Researcher: The surface this nanobody covers combines a helical stretch, strands and loops, with hydrophobic side chains lying among acidic ones. It belongs to a putative DNA-binding transcriptional regulator from Kluyvera.

The target sequence is: MSNSLKTAAYQVWGKKPIQHHHIIMDAILPFVKVIDCHKNKKLNLVYSGQDVCYFLFEGYGAFCRNSDGLMLSNIRAPHIAGLNNVILPYGEEYYIRPEKECVVMMASTDKVKDVIADNNLWQSLAIILAYQSYEFSGMINRLTGRSSYELICNQILALMDEPEDIRLSITPAQYIMNKTLLSRSYVMKILARLKSSQKNHH

The starting binder is: EVQLVESGGGLVQAGGSLRLSCAASGSTFSGVLLRWYRQAPGKQRELVASIDQDGTTKYVDSVKGRFTISRDNAENTLYLQMNSLKPEDTAVYYCWDVWISLRNPDYWGQGTQVTVSS

The predicted pose of the binder on its target:
């Protein structure tokens, strides 16, 4: 008990646990409601007074903090937002902002908990939560500016090396976001900081 | 192994109609979210229509009012009724089920060719 568990945990540190996402998403699928992403640009983890999970089946988006709208991470399918609340409800502090072409579905955290219990999917839940904890650790490092600062600077240098038609057709912010999966607001914050540093070197 | 089999395509003159069908073998449709996509030569596959578990339908603007997506759960079949066809509707049409896509995101059926002549 068991090489399978050790192998799964080892793989999480290097790769997104796609199979475990699919296991939970497959089990919840009979109980979900489809969300119209064209009409619903901000999906709070509290819906009609209930804690909910959102399941991103296709597409990408952002995971954001309610207090200031800061993008804490990029999310890409398969993704499950709100899984922490299945075990230990925190209250409403976060939302997701899916792109318009996404396939997003919703179920209450109570239903998700029942499905996990009924199908004994606690291992899959644990692996996904461990991965999400790893991703948050990486995001914290990027938000302090050290690794993200260097990443943004490297992408600015890469843009300078692009052919002229590309350089003239895209903003630095959009180029960085395409290459790094960083939020627009975070990229703009760092670009403003970099511009201030350049002025100080006059 | 699940297979999606699209049929009902063909050659039709502008203004004509076709009804596409899609059957799933080896499994049933999920009933949660079903879609039709199309791919014209040299272009990316694009969403055409969708239908969800409540029967709510969505369409790309270029086909609204002309195309109707529907399903028959008893026959495990998805349909696309295509009226007032235009040359720009020429493409290979594919069906899609969220359940099948979850398990095999790269899987697509053979599709069914629709060719609209002017």
């Amino acid at each position: 008990m068991s090489n399978s568990l050790k192998t799964a945990a080892y793989q999480v540190w290097g790769k997104k646990p796609i199979q475990h996402h699919h296991i939970i998403m497959d089990a919840i699928l009979p109980f979900v409601k489809v969300i119209d992403c064209h009409k619903n640009k901000k999906l709070n983890l509290v819906y009609s007074g209930q804690d909910v999970c959102y399941f991103l089946f296709e597409g990408y988006g952002a995971f954001c903090r309610n207090s200031d709208g800061l993008m804490l991470s990029n999310i890409r399918a398969p993704h499950i937002a709100g899984l922490n609340n299945v075990i230990l409800p925190y209250g409403e502090e976060y939302y997701i902002r899916p792109e318009k072409e996404c396939v997003v579905m919703m179920a209450s955290t109570d239903k998700v908990k029942d499905v996990i219990a009924d199908n004994n999917l606690w291992q899959s839940l644990a692996i996904i939560l461990a991965y999400q904890s790893y991703e948050f650790s990486g995001m914290i490092n990027r938000l302090t500016g050290r690794s993200s600062y260097e990443l943004i600077c490297n992408q600015i240098l890469a843009l300078m090396d692009e052919p002229e038609d590309i350089r003239l057709s895209i903003t630095p912010a959009q180029y960085i976001m395409n290459k790094t999966l960083l939020s627009r607001s975070y990229v703009m914050k760092i670009l403003a900081r970099l511009k201030s540093s350049q002025k100080n070197h006059h | 192994e699940v297979q999606l089999v699209e049929s009902g395509g063909g050659l039709v003159q502008a203004g004509g109609s076709l009804r596409l069908s899609c059957a799933a073998s080896g499994s049933t449709f999920s009933g949660v979210l079903l879609r039709w996509y199309r791919q014209a030569p040299g272009k990316q596959r694009e969403l055409v229509a969708s239908i969800d578990q409540d029967g709510t339908t969505k369409y790309v603007d270029s086909v609204k009012g002309r195309f109707t997506i529907s399903r028959d759960n008893a026959e495990n079949t998805l349909y696309l009724q295509m009226n007032s066809l235009k040359p720009e509707d020429t493409a290979v049409y594919y069906c899609w089920d969220v359940w099948i896509s979850l398990r095999n995101p790269d899987y697509w059926g053979q599709g069914t060719q629709v060719t609209v002549s002017s």

Numbering runs sequentially along each chain, without an antibody scheme. How does the binder sit?

Modeller: Its CDR3 loop lies against the target's helical H22, M25, D26 and L29 and the strand residues F57 and M105. CDR1 meets target L29, E58, V103 and M105, while CDR2 follows the target loop from V32 to D36. These structures and all effects on binding are computed predictions, with no assay behind them. Each mutant is compared with the incumbent, the best design so far.

Researcher: Binder L33, in CDR1, rests against target V103 and M105. What does L33R do?

Modeller: It comes out behind in the prediction. The mutant has no reliable pose, so its contacts are unknown, but a long, charged arginine is probably a poor match for these hydrophobic strand residues.

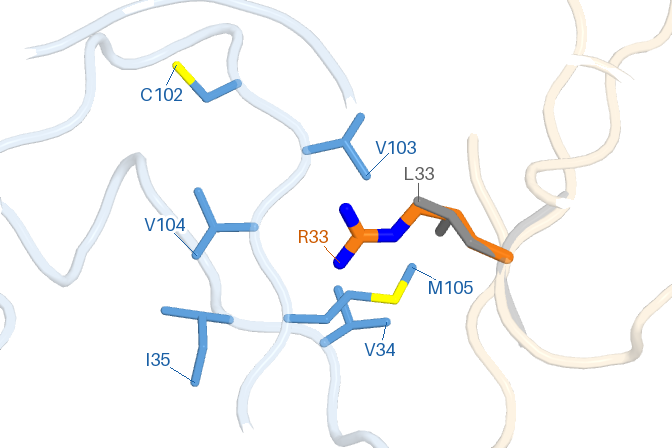
L33R is laid onto the earlier design's pose near target V34, V103 and M105, with the old side chain gray, the new one orange and target residues blue. Dashes in these pictures mark polar contacts in a single prediction; a bond that most other predictions lack is treated as absent in the text.

Researcher: In CDR2, Q53 makes a hydrogen bond to the backbone of target V32. How does Q53L fare?

Modeller: That is a large predicted loss, and the binder cannot be placed with confidence. Leucine's side chain cannot form hydrogen bonds, so the edit probably leaves a target backbone group without its partner.

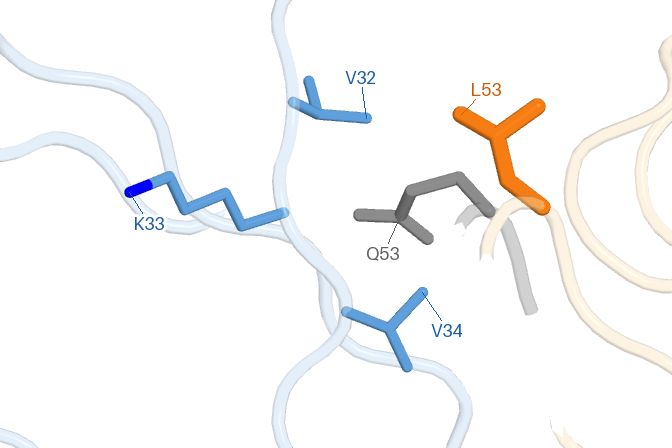
Q53L is shown beside target V32, K33 and V34.

Researcher: Its neighbour in the binder, D52, lies against target V34. What about D52F?

Modeller: The edit is predicted to be harmful, with no dependable pose to inspect. Phenylalanine can suit a valine chemically, but its ring may need more room than the small aspartate leaves.

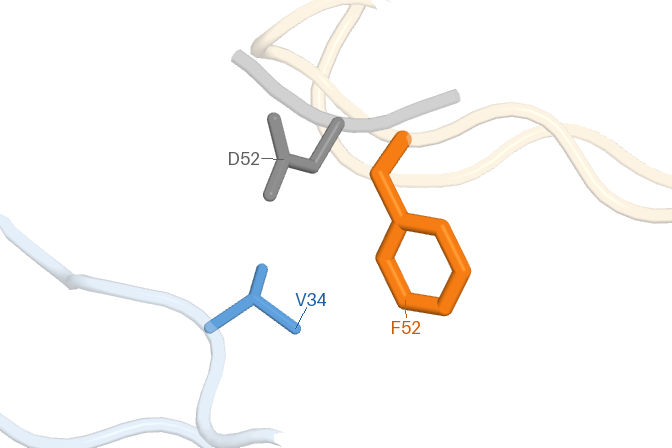
D52F is shown next to target V34.

Researcher: R103 in CDR3 forms a salt bridge with target D26. What happens with R103S?

Modeller: The predicted effect is negative. Where the serine sits is uncertain, but it is short and neutral, so losing the charge pairing with the target helix is the likely cost.

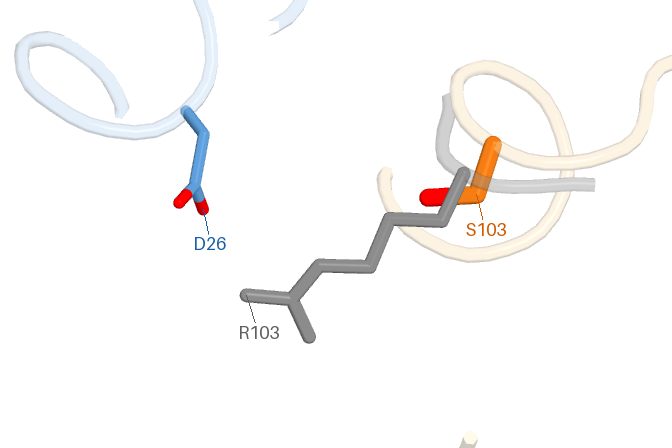
R103S is shown with target D26.

Researcher: And R103G, replacing that same partner of target D26 with glycine?

Modeller: It is predicted to destabilize the complex greatly, and no clear pose emerges. Glycine cannot make the salt bridge either, and it may also loosen the CDR3 backbone, which could explain why it costs more than serine.

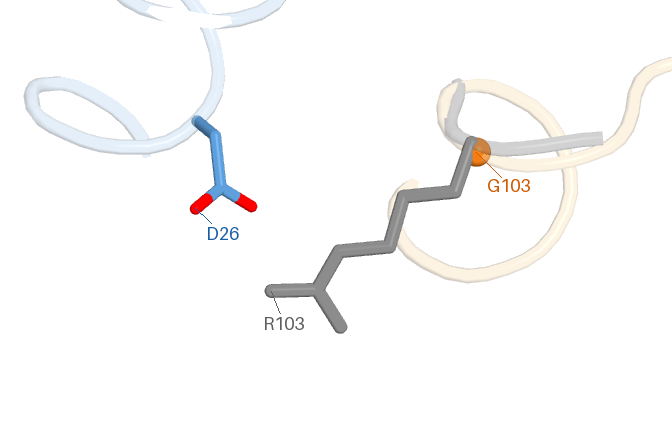
The close-up shows R103G and target D26.

Researcher: V98, also in CDR3, nestles against target L29, F57 and M105. How does V98T compare?

Modeller: This mutant comes out behind in the prediction, so the starting design is still the incumbent. Its placement is unresolved. Threonine has nearly valine's shape but trades a methyl for a hydroxyl, which probably finds little to bond with in this oily patch.

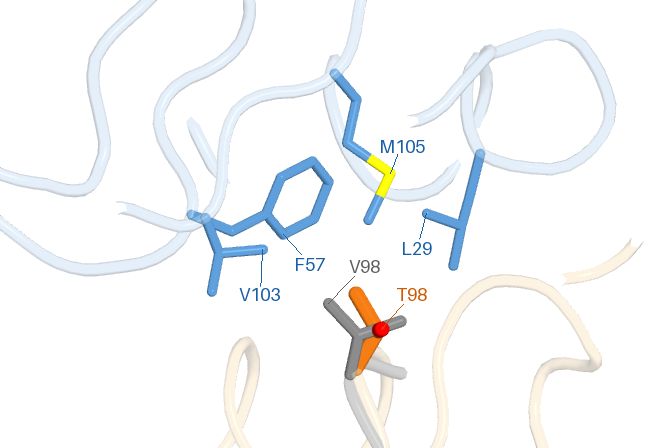
V98T is shown among target L29, F57, V103 and M105.

Researcher: Back to binder Q53 and its hydrogen bond to the backbone of target V32. What does Q53N give?

Modeller: A large predicted gain, and this mutant becomes the incumbent. Asparagine bonds to the same backbone, so the contacts alone do not explain the difference. Being one methylene shorter, it may hold its amide in place with less strain or less loss of freedom.

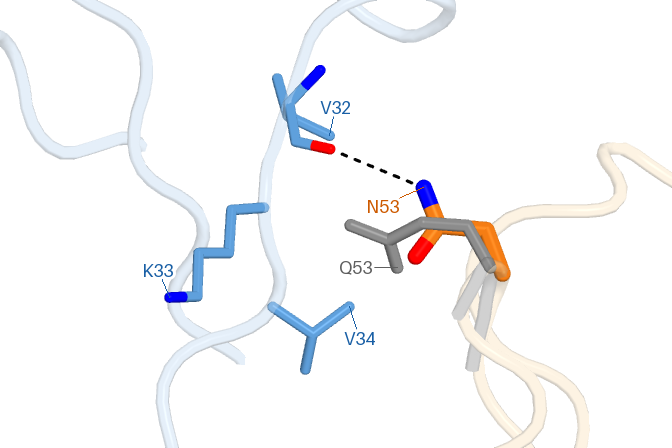
Q53N is shown alongside target V32, K33 and V34.

Researcher: With binder N53 now bonding to the backbone of target V32, what does N53I do?

Modeller: It is predicted to be very harmful, and it yields no trustworthy pose. Isoleucine, like leucine before it, has no polar group in its side chain. Together they suggest that this position depends on hydrogen bonding to the target loop.

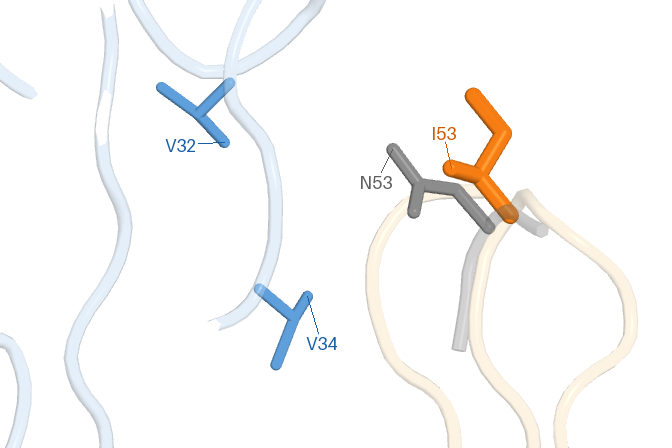
N53I is shown near target V32 and V34.

Researcher: In the incumbent, binder V98 touches target F57 and M105. What about V98P?

Modeller: The predicted effect is strongly negative, and the new contacts cannot be assigned. Proline is nonpolar, but it restricts the backbone and removes an amide hydrogen, so it may distort the start of CDR3.

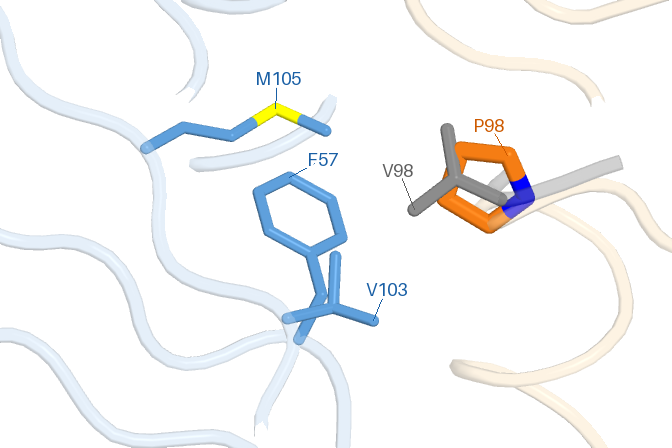
V98P is shown with target F57, V103 and M105.

Researcher: Binder F29, in CDR1, has no consistent contact with the target. How does F29L turn out?

Modeller: It is predicted to be harmless, with no real advantage, and is not carried forward. Leucine makes no lasting contact either, which probably explains why exchanging these hydrophobic residues matters so little.

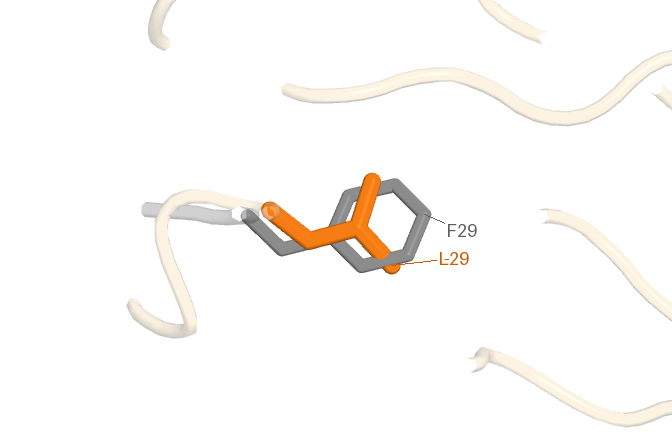
F29L is shown with no target residue close enough to draw.

Researcher: L102 in CDR3 lies against target H22, M25 and F57, and has a backbone hydrogen bond to that histidine. What follows from L102K?

Modeller: A predicted loss. Lysine still touches target H22 and F57, but the M25 contact and the hydrogen bond are gone. Its flexible chain and charged tip seem to fit this largely nonpolar site less well than leucine does.

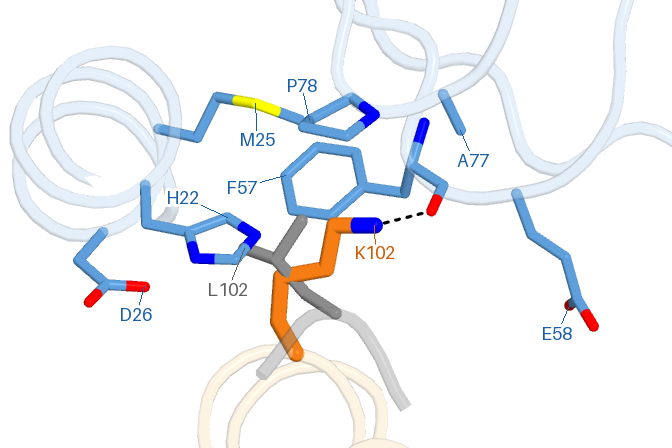
L102K is shown among target residues including H22, M25, D26 and F57.

Researcher: The incumbent's L33 contacts target M105. What is the result of L33I?

Modeller: The mutant comes out far behind in the prediction, without a well-defined pose. Isoleucine matches leucine in size and is just as hydrophobic, but it branches nearer the backbone. Taken with the arginine result, that suggests this position is sensitive to shape as well as polarity.

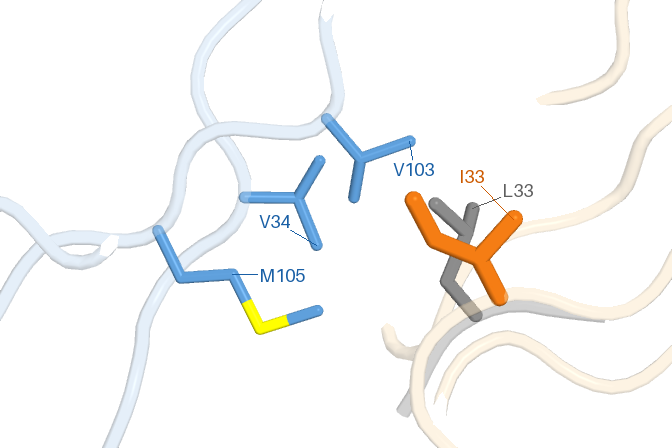
L33I is shown near target V34, V103 and M105.

Researcher: D106, late in the binder's CDR3, makes no persistent target contact. What does D106N change?

Modeller: The predicted effect is neutral, and the incumbent keeps its aspartate. Asparagine also finds no regular partner on the target, so the charge here appears to matter little to the interface.

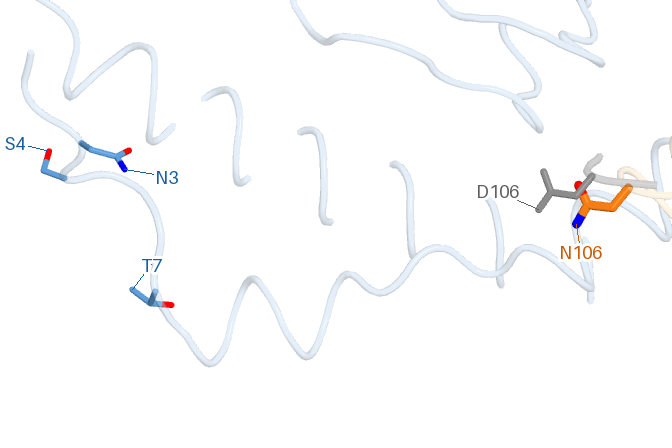
D106N is shown with target N3, S4 and T7.

Researcher: What about V98I, where the binder's valine meets target F57 and M105?

Modeller: That edit is predicted to destabilize the complex. Isoleucine keeps target F57 and reaches L29, but loses M105. The added carbon may shift the packing. Since threonine and proline also fall short, the site seems to prefer valine's particular size, shape and nonpolar character.

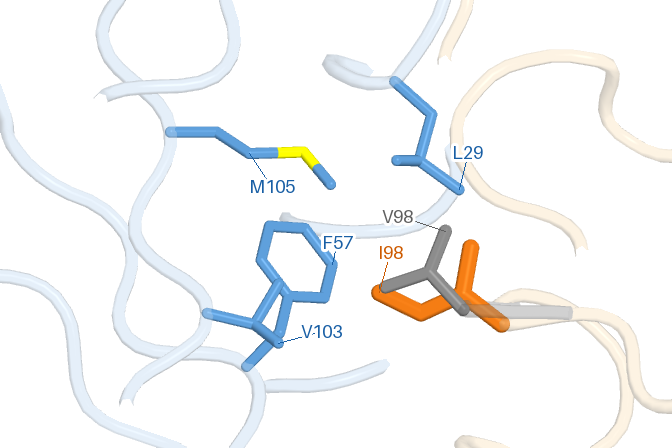
V98I is shown among target L29, F57, V103 and M105.

Researcher: Next door in CDR3, W99 hydrogen-bonds to target D26 and leans on target L29. How does W99R do?

Modeller: It comes out ahead in the prediction, so the incumbent now carries Q53N and W99R. Arginine keeps the contact with target L29 but not the hydrogen bond, leaving the gain unexplained by contacts. A positive charge near the acidic target D26 may help, though no salt bridge between them appears.

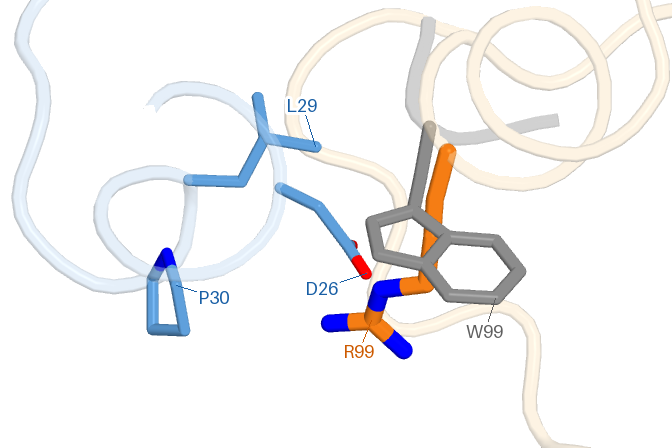
W99R is shown beside target D26, L29 and P30.

Researcher: Binder R99 now rests on target L29. What happens with R99Y?

Modeller: There is a large predicted loss. Tyrosine touches target D26 and L29, but binder D54 loses its salt bridge to target K33, and binder L102 loses contact with target D26. Both aromatic residues trail arginine here, so a flexible, positive side chain may suit this spot better than a rigid ring.

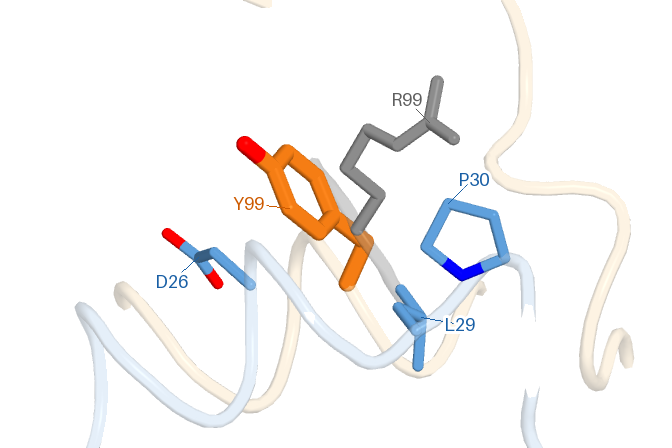
R99Y is shown with target D26, L29 and P30.

Researcher: In this incumbent, binder L102 sits against target H22, M25, D26 and F57. What does L102Y do?

Modeller: It is predicted to be helpful and joins the incumbent. Tyrosine keeps the packing with target H22, M25 and F57, and hydrogen-bonds to target D26 and the backbone of H22. Elsewhere, binder W96 gains contact with target V103 and binder R103 with target H22, while the salt bridge from binder D54 to target K33 is lost. The likely advantage is a side chain that both covers the nonpolar surface and offers a hydroxyl to its polar edge.

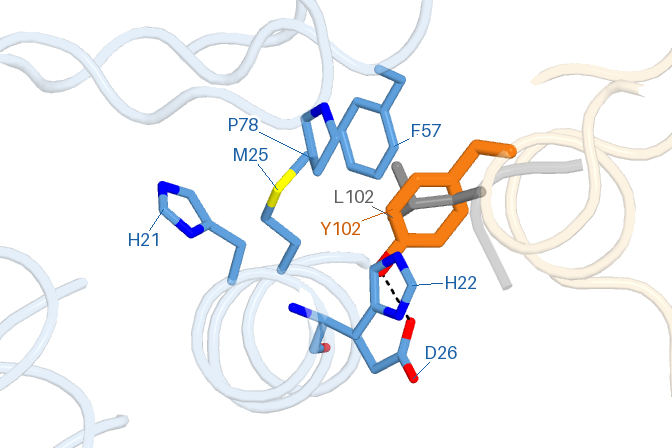
L102Y is shown near target H22, M25, D26 and F57, with the old binder laid onto the new pose.

Researcher: So binder Y102 packs against target H22, M25 and F57 and bonds to D26 and the H22 backbone. How does Y102E compare?

Modeller: The predicted effect is negative, and tyrosine stays. Glutamate keeps those packing partners and hydrogen-bonds to target H22, but the bond to target D26 disappears, as does binder R103's contact with H22. A negative charge near target D26 is probably unwelcome, and as with lysine, a charged chain may cover the nonpolar surface poorly.

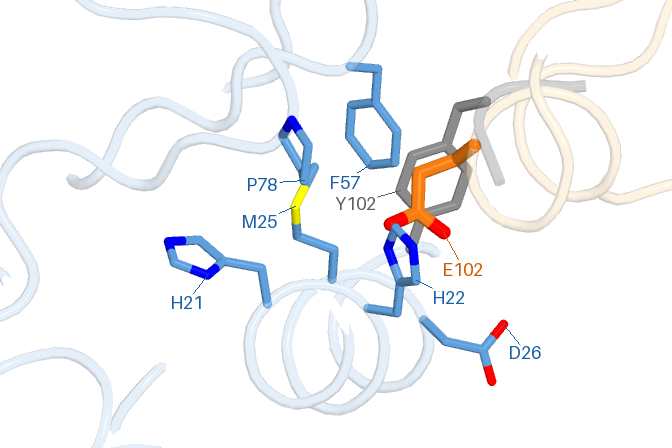
Y102E is shown among target residues including H22, M25, D26 and F57.

Researcher: Which design is best overall?

Modeller: The one carrying Q53N, W99R and L102Y. It comes out far ahead of the starting binder in the prediction, and its interface is modelled with confidence.

Its sequence is: EVQLVESGGGLVQAGGSLRLSCAASGSTFSGVLLRWYRQAPGKQRELVASIDNDGTTKYVDSVKGRFTISRDNAENTLYLQMNSLKPEDTAVYYCWDVRISYRNPDYWGQGTQVTVSS

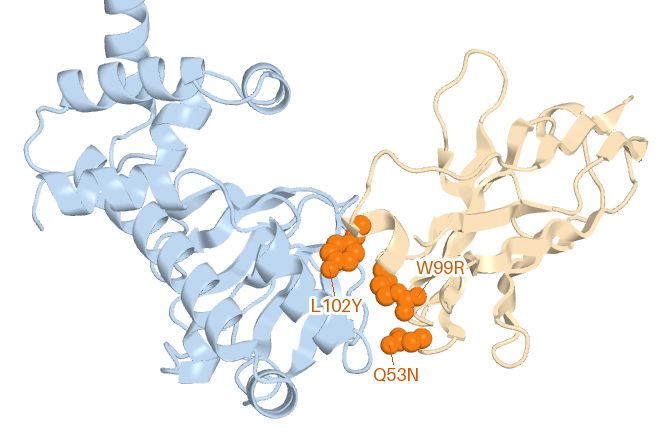
The whole final complex is shown with the target pale blue, the binder pale orange and the side chains from Q53N, W99R and L102Y as orange spheres.

Researcher: What does this target want from a binder?

Modeller: Over the target's hydrophobic F57, V103 and M105, the predictions favor closely fitting nonpolar side chains: leucine at binder position 33 and valine at 98. The backbone of target V32 is best served by a short amide, asparagine, at binder position 53. Along the target helix, they favor arginine at binder position 99 against L29, tyrosine at 102 for both packing and hydrogen bonding, and arginine at 103 to pair with D26.

The modelled interface also has salt bridges from binder R35 to target E58 and from binder K58 to target D36, plus packing by binder V32 and W96, although no edit probes their worth. The edits at binder positions 29 and 106 make little difference.

In the binder, the predictions argue against aliphatic side chains at 53, a bulky ring in place of D52, aromatics at 99, either charge at 102, and cutting back R103. They also favor leaving L33 and V98 as they are, since even isoleucine, a close relative of both, brings a predicted loss at each.